The target is a heme-degrading domain-containing protein from Burkholderia cenocepacia.

Target sequence: AVNLGSRRGLPIAVSIVGEQAPLFYCALDGSDAHDSDAIRRRQNTVLRFGQSSLAVGARFRRAGWSLRSQGLSDDDYTLDGGGVPLRIAGAGIVGAMTIAGLGSEADHALVVECLRWHVGANALAMSA

Starting minibinder: MTLEDMKNSDDPFFKFWYRLIKKTGSSIKHVYVANKKPLYKFLEELRNSKLSEKELKKLFGEDV

Computed backbone of the complex, before any changes:
Amino acid sequence: AVNLGSRRGLPIAVSIVGEQAPLFYCALDGSDAHDSDAIRRRQNTVLRFGQSSLAVGARFRRAGWSLRSQGLSDDDYTLDGGGVPLRIAGAGIVGAMTIAGLGSEADHALVVECLRWHVGANALAMSA
Amino acid sequence: MTLEDMKNSDDPFFKFWYRLIKKTGSSIKHVYVANKKPLYKFLEELRNSKLSEKELKKLFGEDV
């Protein structure tokens, strides 16, 4: 029983939205509607505050604020990490990338890892 | 879009996800792409933007 396919995979969902519309969404097995709702809320927080949802959460905790104390609904926002603003030089924030499924800090770390890979891959390709 | 499409893509974004999905033994449940051309152009622009050090810190969540 212990070894009955204990590999569970990576139960996450990933979203990219642009200024006007969603661009990409991918849900892996093990993720569910709670993850898609978390993505929506994290994305809203990122776009409202122009910062990663992890950073917004840290700011709120330092200030002693809840979402409700600032007039924001827990139905539509979150203080959990996992969302990051996407920036293009000269254009500012043009979208957001969000992951949900692993928990606040792990979701944030995975988004950052993906983006570091993405921007670093261009630098490596040019040097080679 | 399928896992095979990610494997065969030249874009580093999809190569990252292909490798991670394979390494973890994961399976795609659902994928949506609004339009491939805008997505790939957006990813290319992000890769090529030459963001300042301050902007990169914000993108990576390293500002406090």
């Amino acid at each position: 029983a212990v070894n009955l396919g204990s590999r569970r995979g990576l139960p996450i969902a990933v979203s990219i939205v642009g200024e006007q519309a969603p661009l990409f969404y991918c849900a892996l097995d093990g993720s569910d509607a709670h993850d898609s709702d978390a993505i929506r809320r994290r994305q809203n927080t990122v776009l409202r505050f122009g910062q990663s949802s992890l950073a917004v959460g840290a700011r709120f905790r330092r200030a002693g604020w809840s979402l409700r104390s600032q007039g924001l609904s827990d139905d539509d926002y979150t203080l959990d990490g996992g969302g990051v603003p996407l920036r293009i030089a000269g254009a500012g924030i043009v979208g957001a990338m969000t992951i949900a499924g692993l928990g606040s800090e792990a979701d944030h770390a995975l988004v950052v890892e993906c983006l570091r890979w993405h921007v670093g891959a261009n630098a490596l390709a040019m040097s080679a | 879009m399928t896992l095979e499409d990610m494997k065969n893509s030249d874009d580093p974004f999809f190569k990252f996800w292909y490798r991670l999905i394979k390494k973890t033994g994961s399976s795609i449940k659902h994928v949506y792409v609004a339009n491939k051309k805008p997505l790939y152009k957006f990813l290319e622009e992000l890769r090529n933007s030459k963001l300042s050090e301050k902007e990169l810190k914000k993108l990576f969540g390293e500002d406090v």

However plausible they look, the structures and binding effects described here are computed, not measured.

## Variant 1

The binder's Leu20→Ala and Ile21→Ser shorten neighbors on helix 2 that pack against target Leu10 and Leu110, and target Leu28, respectively. The calculation strongly disfavors the pair and finds no reliable binding arrangement. Small side chains probably leave these leucines uncovered.

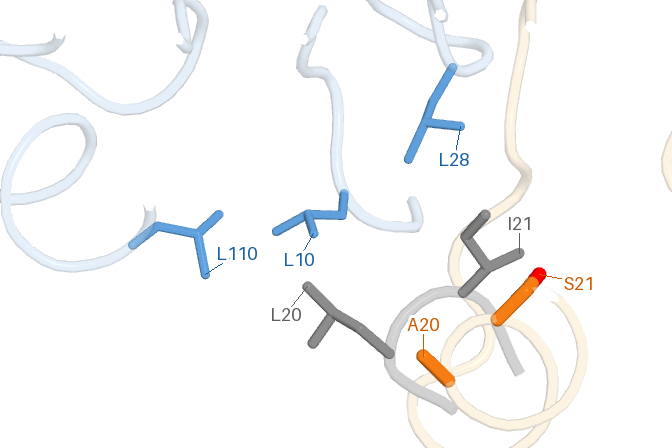
Leu20→Ala and Ile21→Ser are overlaid on the earlier pose near target Leu10, Leu28 and Leu110, with old side chains gray, new ones orange and target residues blue. These views use one predicted model apiece and draw its polar contacts as dashes; the text counts only contacts that most of the models share.

## Variant 2

Phe13→Trp enlarges a helix 2 ring seated among target Ile16, Phe24, Met97 and Cys114. With it come Arg47→Met and Ser49→Ile, at positions touching target His118 and Ile88, respectively. The variant comes out far behind in the prediction. Trp13 trades Cys114 for His118, Met47 shifts toward target Val119, and Ile49 finds no lasting partner. Binder Trp17 loses target Ile99 and Leu110, suggesting that the larger ring unseats the helix.

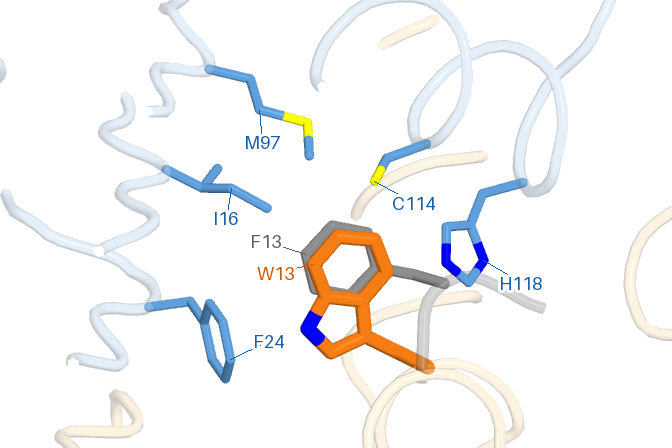
Phe13→Trp is shown with target Ile16, Phe24, Met97, Cys114 and His118.

## Variant 3

Phe13→Trp returns, now with Arg19→Pro and Leu46→Ile. Binder Arg19 only grazes target Trp117, while Leu46 rests on target Leu86 and His118. The substitutions are predicted to diminish binding sharply, and no credible complex emerges. The tryptophan is again suspect, but a proline within helix 2 could be disruptive on its own.

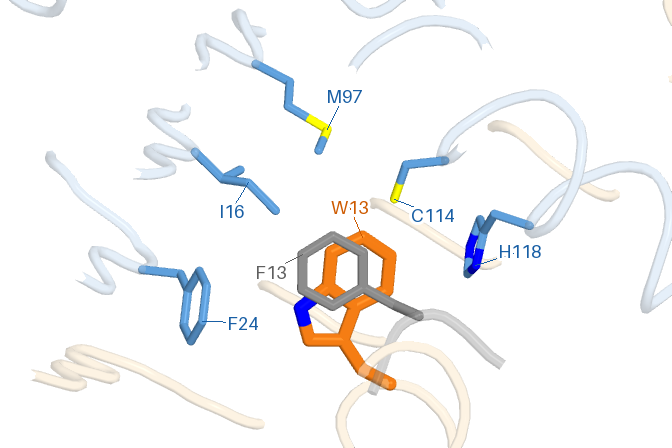
Phe13→Trp is laid onto the earlier pose among target Ile16, Phe24, Met97, Cys114 and His118.

## Variant 4

Ile21→Phe alters the binder's contact with target Leu28, and Gly61→Leu changes a loop position with no stable partner. The prediction is essentially unchanged, so the starting design remains the running best. Phe21 keeps Leu28 and adds target Cys26, while Leu61 stays unengaged. Position 21 apparently has room for a larger hydrophobic group.

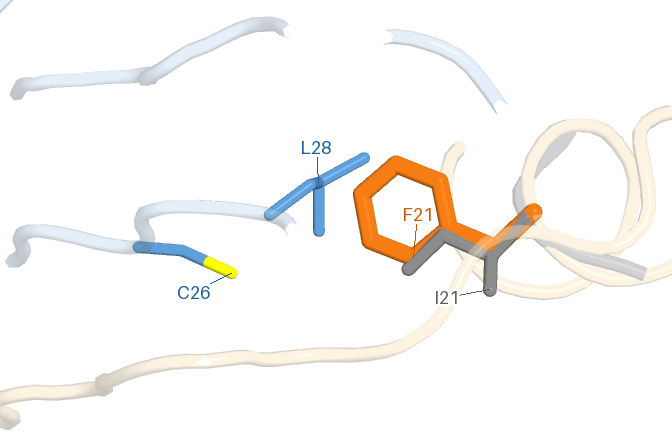
Ile21→Phe is shown beside target Cys26 and Leu28.

## Variant 5

Asn48→Thr and Leu59→Met replace binder residues at the margins: Asn48 brushes target Asn122, and Leu59 just reaches target Pro85 and Arg87. The calculation favors this variant, which becomes the running best. Met59 lies along the target strand at Pro85, Leu86 and Arg87, whereas Thr48 makes no steady contact. Methionine's flexible reach is the likelier explanation, though neither substitution is tried alone.

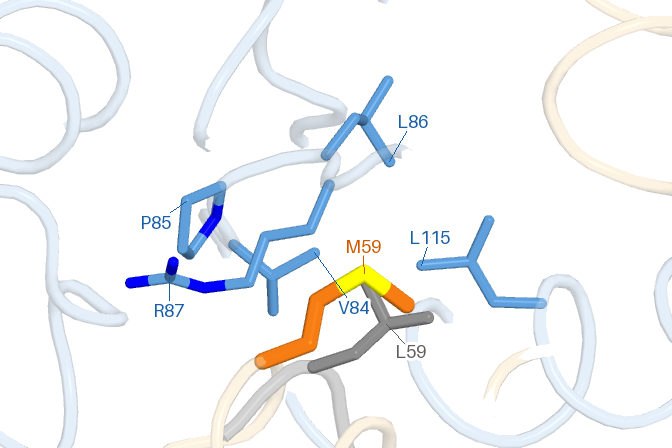
Leu59→Met is shown with target Val84, Pro85, Leu86, Arg87 and Leu115.

## Variant 6

Phe13→His puts a polar ring between target Ile16, Phe24, Met97 and Cys114. Tyr32→Phe removes a hydroxyl from a binder strand residue that touches target Pro22 and Phe24 and pairs with the backbone of Tyr25. The design falls far behind in the prediction, with no dependable pose. Histidine seems the likelier cause, since this greasy pocket offers little to satisfy its nitrogens.

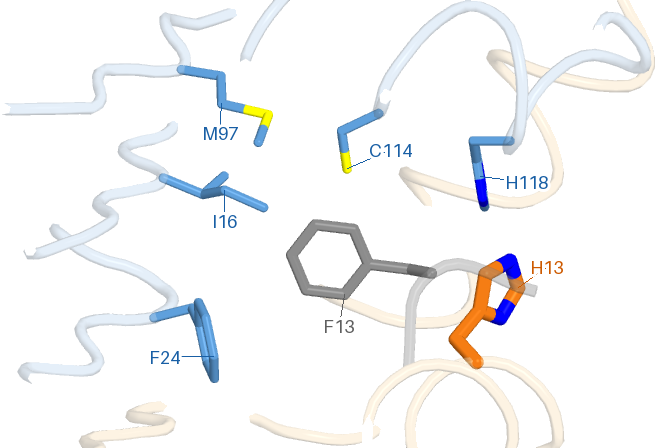
Phe13→His is superimposed on the earlier pose with target Ile16, Phe24, Met97, Cys114 and His118.

## Variant 7

Ser27→Thr, Val31→Thr and Phe42→Val come together. Binder Ser27 pairs with the backbone of target Asp29, Val31 touches target Phe24 and Cys26, and Phe42 spreads over target Ile16, Leu23, Leu86 and Val94. The combination is predicted to boost binding and is carried forward. Thr27 retains the backbone bond, Thr31 keeps Cys26, and Val42 keeps only Val94. However, binder Leu39 now reaches target Ile16 and Leu46 reaches target Ile88, so removing the ring may let helix 3 settle more comfortably.

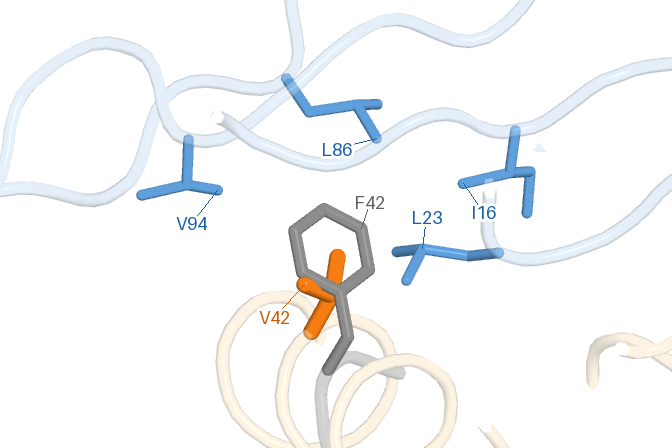
Phe42→Val is shown against target Ile16, Leu23, Leu86 and Val94.

## Variant 8

Glu45→Ile changes a binder residue resting on target Ile88, and Glu62→Ser shortens one that only skims target Val112 and Arg116. The calculation heavily disfavors the result. Ile45 still meets Ile88, and Ser62 has no stable partner. Binder Leu39, Val42 and Leu43 all lose contacts, hinting that the branched isoleucine disturbs helix 3.

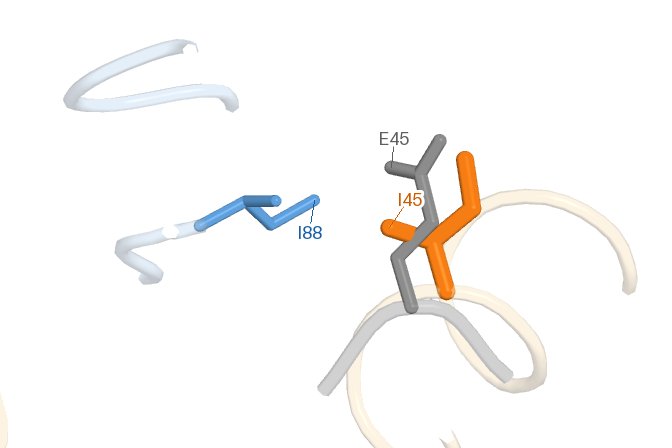
Glu45→Ile is shown next to target Ile88.

## Variant 9

The substitutions are Ser26→Asn, Leu46→Gln and Lys58→Ala. Binder Ser26 hydrogen-bonds to the backbone of target Leu10, Leu46 packs on target Ile88 and His118, and Lys58 lies against the like-charged target Arg87. Predicted binding drops steeply, and the binder shifts position. Asn26 keeps its bond and Ala58 loses contact, while Gln46 abandons the leucine's partners for the backbone of target Glu19. Losing a hydrophobic anchor plausibly outweighs any relief of charge repulsion.

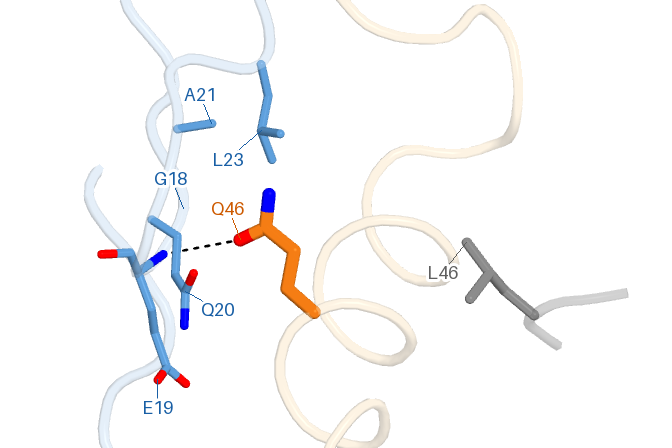
Leu46→Gln is shown near target Glu19, Gln20, Ala21 and Leu23, with the old binder laid onto the new pose.

## Variant 10

Met6→Phe enlarges a binder residue that scarcely reaches target Phe24 and Cys26. Thr27→Ser and Thr31→Val restore the original residues facing target Asp29 and Cys26. The calculation is indifferent, and the running best stays. Phe6 packs on Phe24 and Cys26, Ser27 keeps the backbone bond, and Val31 regains Phe24. Since reverting both threonines costs nothing evident, Phe42→Val probably drove the gain in variant 7, unless Phe6 masks a loss.

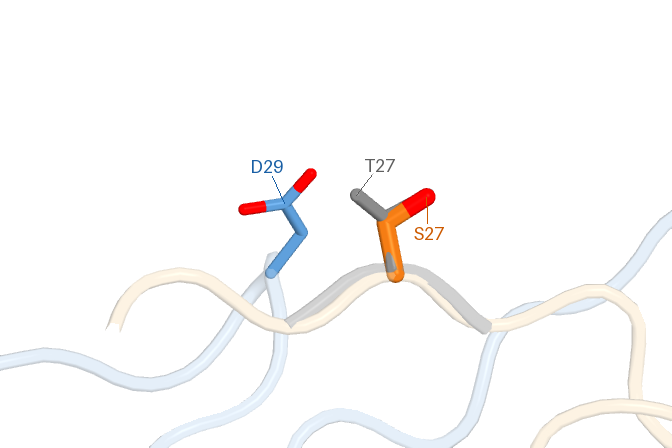
Thr27→Ser is shown beside target Asp29.

## Variant 11

Leu20→Lys places a charge where the binder touches target Leu10 and Leu110. Tyr32→His and Ala34→Ile change residues paired with the backbones of target Tyr25 and Leu23, respectively. This variant comes out ahead in the prediction and becomes the running best. Lys20 still packs on Leu10 and forms a salt bridge with target Glu113. Both backbone pairings survive, and Ile34 covers target Pro22, Leu23 and Phe24. The salt bridge and the broader packing could each contribute.

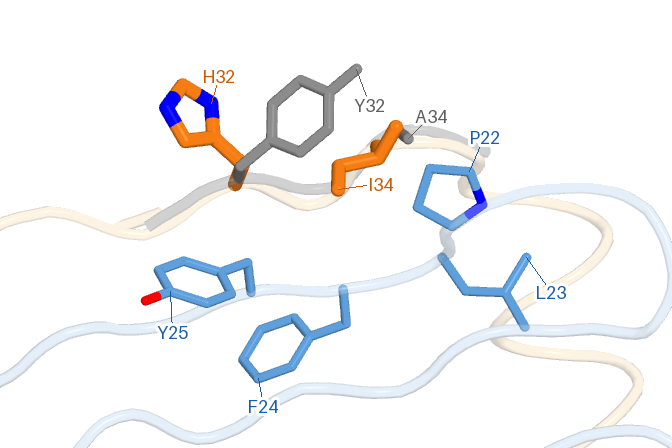
Ala34→Ile and Tyr32→His are shown along target Pro22, Leu23, Phe24 and Tyr25.

## Variant 12

Arg47→His replaces a binder residue lying on target His118, and Glu55→Lys reverses a charge in glancing contact with target Ala89. The pair is disfavored by the calculation. His47 hydrogen-bonds to the His118 backbone and adds target Ala121, while Lys55 has no firm partner and binder Met59 loses target Val84. These contacts do not clearly explain the decline.

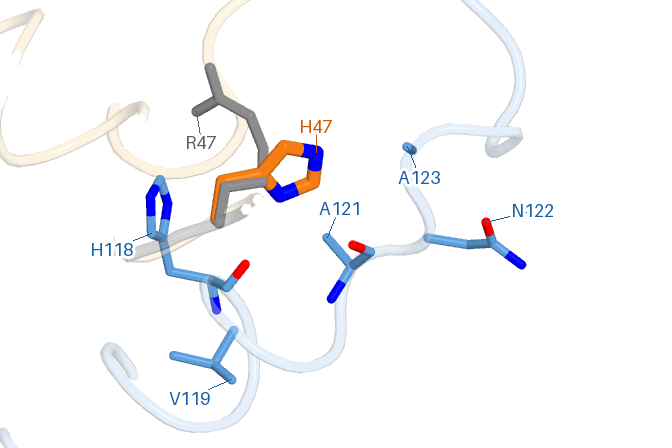
Arg47→His is shown with target His118, Val119, Ala121, Asn122 and Ala123.

## Variant 13

Thr24→Ser, His30→Glu and Met59→Ile alter binder residues touching, in turn, target Gly9, Tyr25 and Ala27, and Val84 and Arg87. Together they are predicted to diminish binding. Ser24 keeps Gly9, Glu30 retains the backbone bond to Ala27 but stops packing on it, and Ile59 exchanges Val84 for Pro85. Binder Lys20 also loses target Leu10, so several small packing losses may add up.

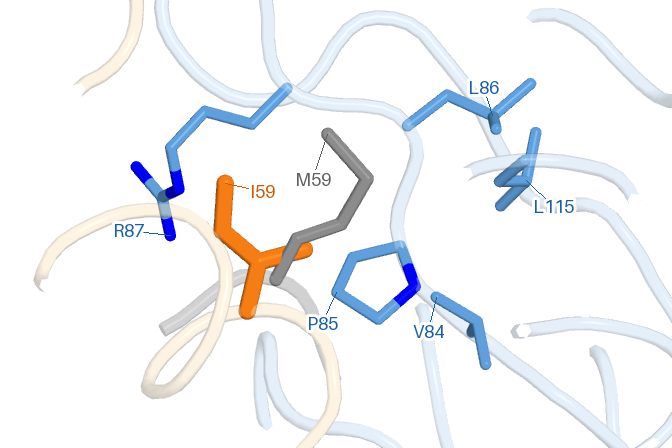
Met59→Ile is shown against target Val84, Pro85, Leu86, Arg87 and Leu115.

## Variant 14

Phe16→Trp enlarges the binder ring lying on target Glu113, Cys114 and Trp117. It comes with Glu45→His, beside target Ile88, and Lys58→Leu, beside target Arg87. The variant trails the running best in the prediction. His45 keeps Ile88, Leu58 disengages, and Trp16 gains target Leu110 and a hydrogen bond to Glu113. But binder Trp17 loses target Ile99, Leu110 and Cys114, suggesting that the new ring crowds out a more valuable neighbor.

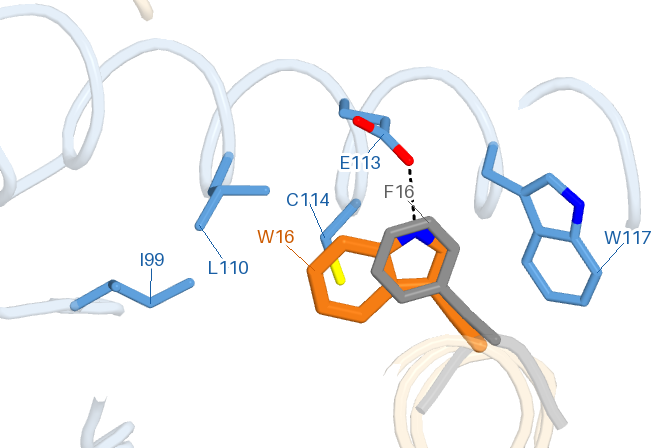
Phe16→Trp is shown with target Ile99, Leu110, Glu113, Cys114 and Trp117.

## Variant 15

Lys20→His and Glu53→Thr replace the binder's salt-bridge partners for target Glu113 and Arg116, respectively. Leu39→Trp adds bulk against target Ile16, Leu23 and Phe24. The calculation disfavors the set by a wide margin and cannot place the binder with confidence. Overfilling the space at position 39 and losing the charge pairs are both plausible causes.

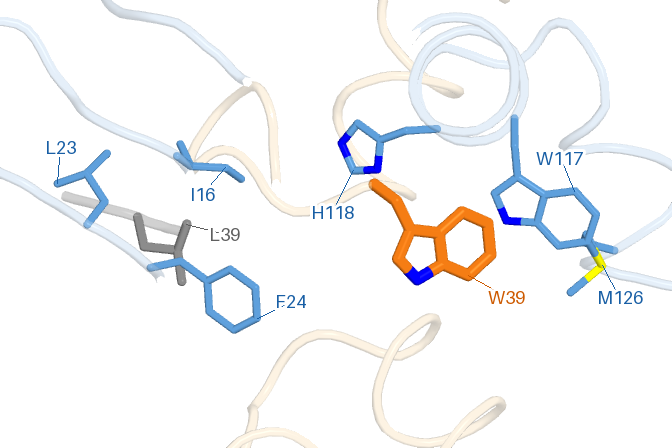
Leu39→Trp is overlaid on the earlier pose near target Ile16, Leu23, Phe24, Trp117 and His118.

## Variant 16

Phe14→Leu and Ile34→Leu change binder residues that both touch target Phe24. Phe60→Tyr adds a hydroxyl to a ring packed against target Val84, Val112, Leu115 and Arg116. The design comes out far behind in the prediction. Leu14 keeps Phe24, but Leu34 loses it, and binder Asn35 unpairs from target Leu23. Tyr60 hydrogen-bonds to target His108 and Arg116 while giving up Val84 and Leu115. The new polar bonds probably fail to repay the lost packing and strand pairing.

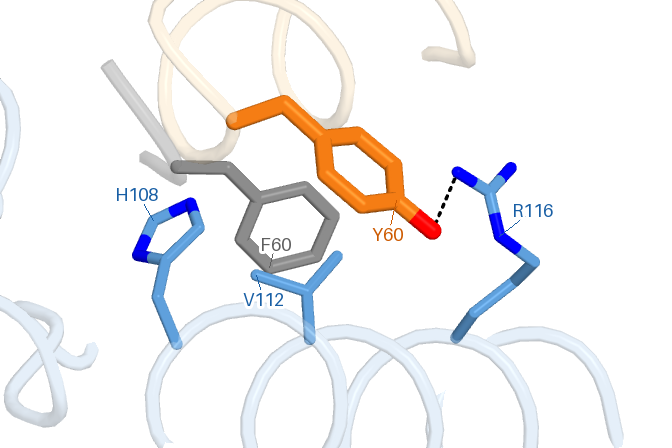
Phe60→Tyr is shown near target His108, Val112 and Arg116, with the old binder laid onto the new pose.

## The overall best design

Variant 11 is the overall best, with a confidently modelled interface and a large predicted gain over the start. It carries Leu20→Lys, Ser27→Thr, Val31→Thr, Tyr32→His, Ala34→Ile, Phe42→Val, Asn48→Thr and Leu59→Met.

Final sequence: MTLEDMKNSDDPFFKFWYRKIKKTGSTIKHTHVINKKPLYKVLEELRTSKLSEKELKKMFGEDV

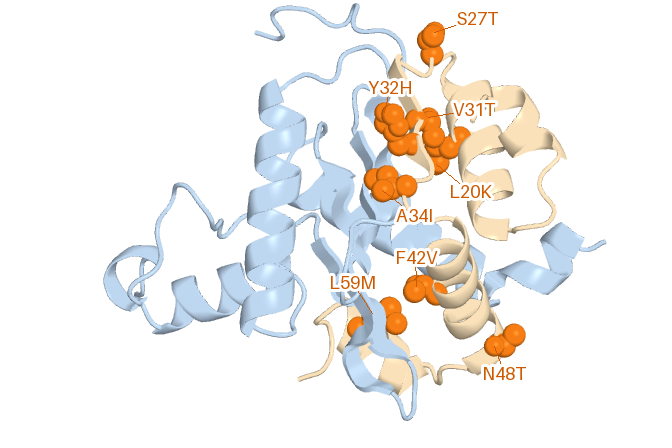
The final complex has the target in pale blue and the binder in pale orange, with side chains that differ from the start as orange spheres.

## What this target wants

The predictions favor an aromatic core on binder helix 2: Phe13 among target Ile16, Phe24, Met97 and Cys114, Phe16 against target Trp117, and Trp17 reaching target Ile99 and Leu110. Position 20 suits a long side chain that covers target Leu10, with lysine also reaching Glu113, and position 21 suits a sizable hydrophobe.

They also favor backbone pairing of binder residues 27 to 35 along target Leu23 to Asp29, with isoleucine at 34. Helix 3 does best with moderate aliphatic residues, namely Leu39, Val42 and Leu46. On helix 4, Met59 and Phe60 cover the patch around target Val84, and Glu53 pairs with target Arg116.

Because every substitution is tried in company, the warnings are inferences. The calculations argue against tryptophan at binder positions 13, 16 or 39, polar groups at 13, 46 or 60, shrinking 20 and 21 together, and proline inside helix 2. They give little reward to a new contact that displaces established hydrophobic packing.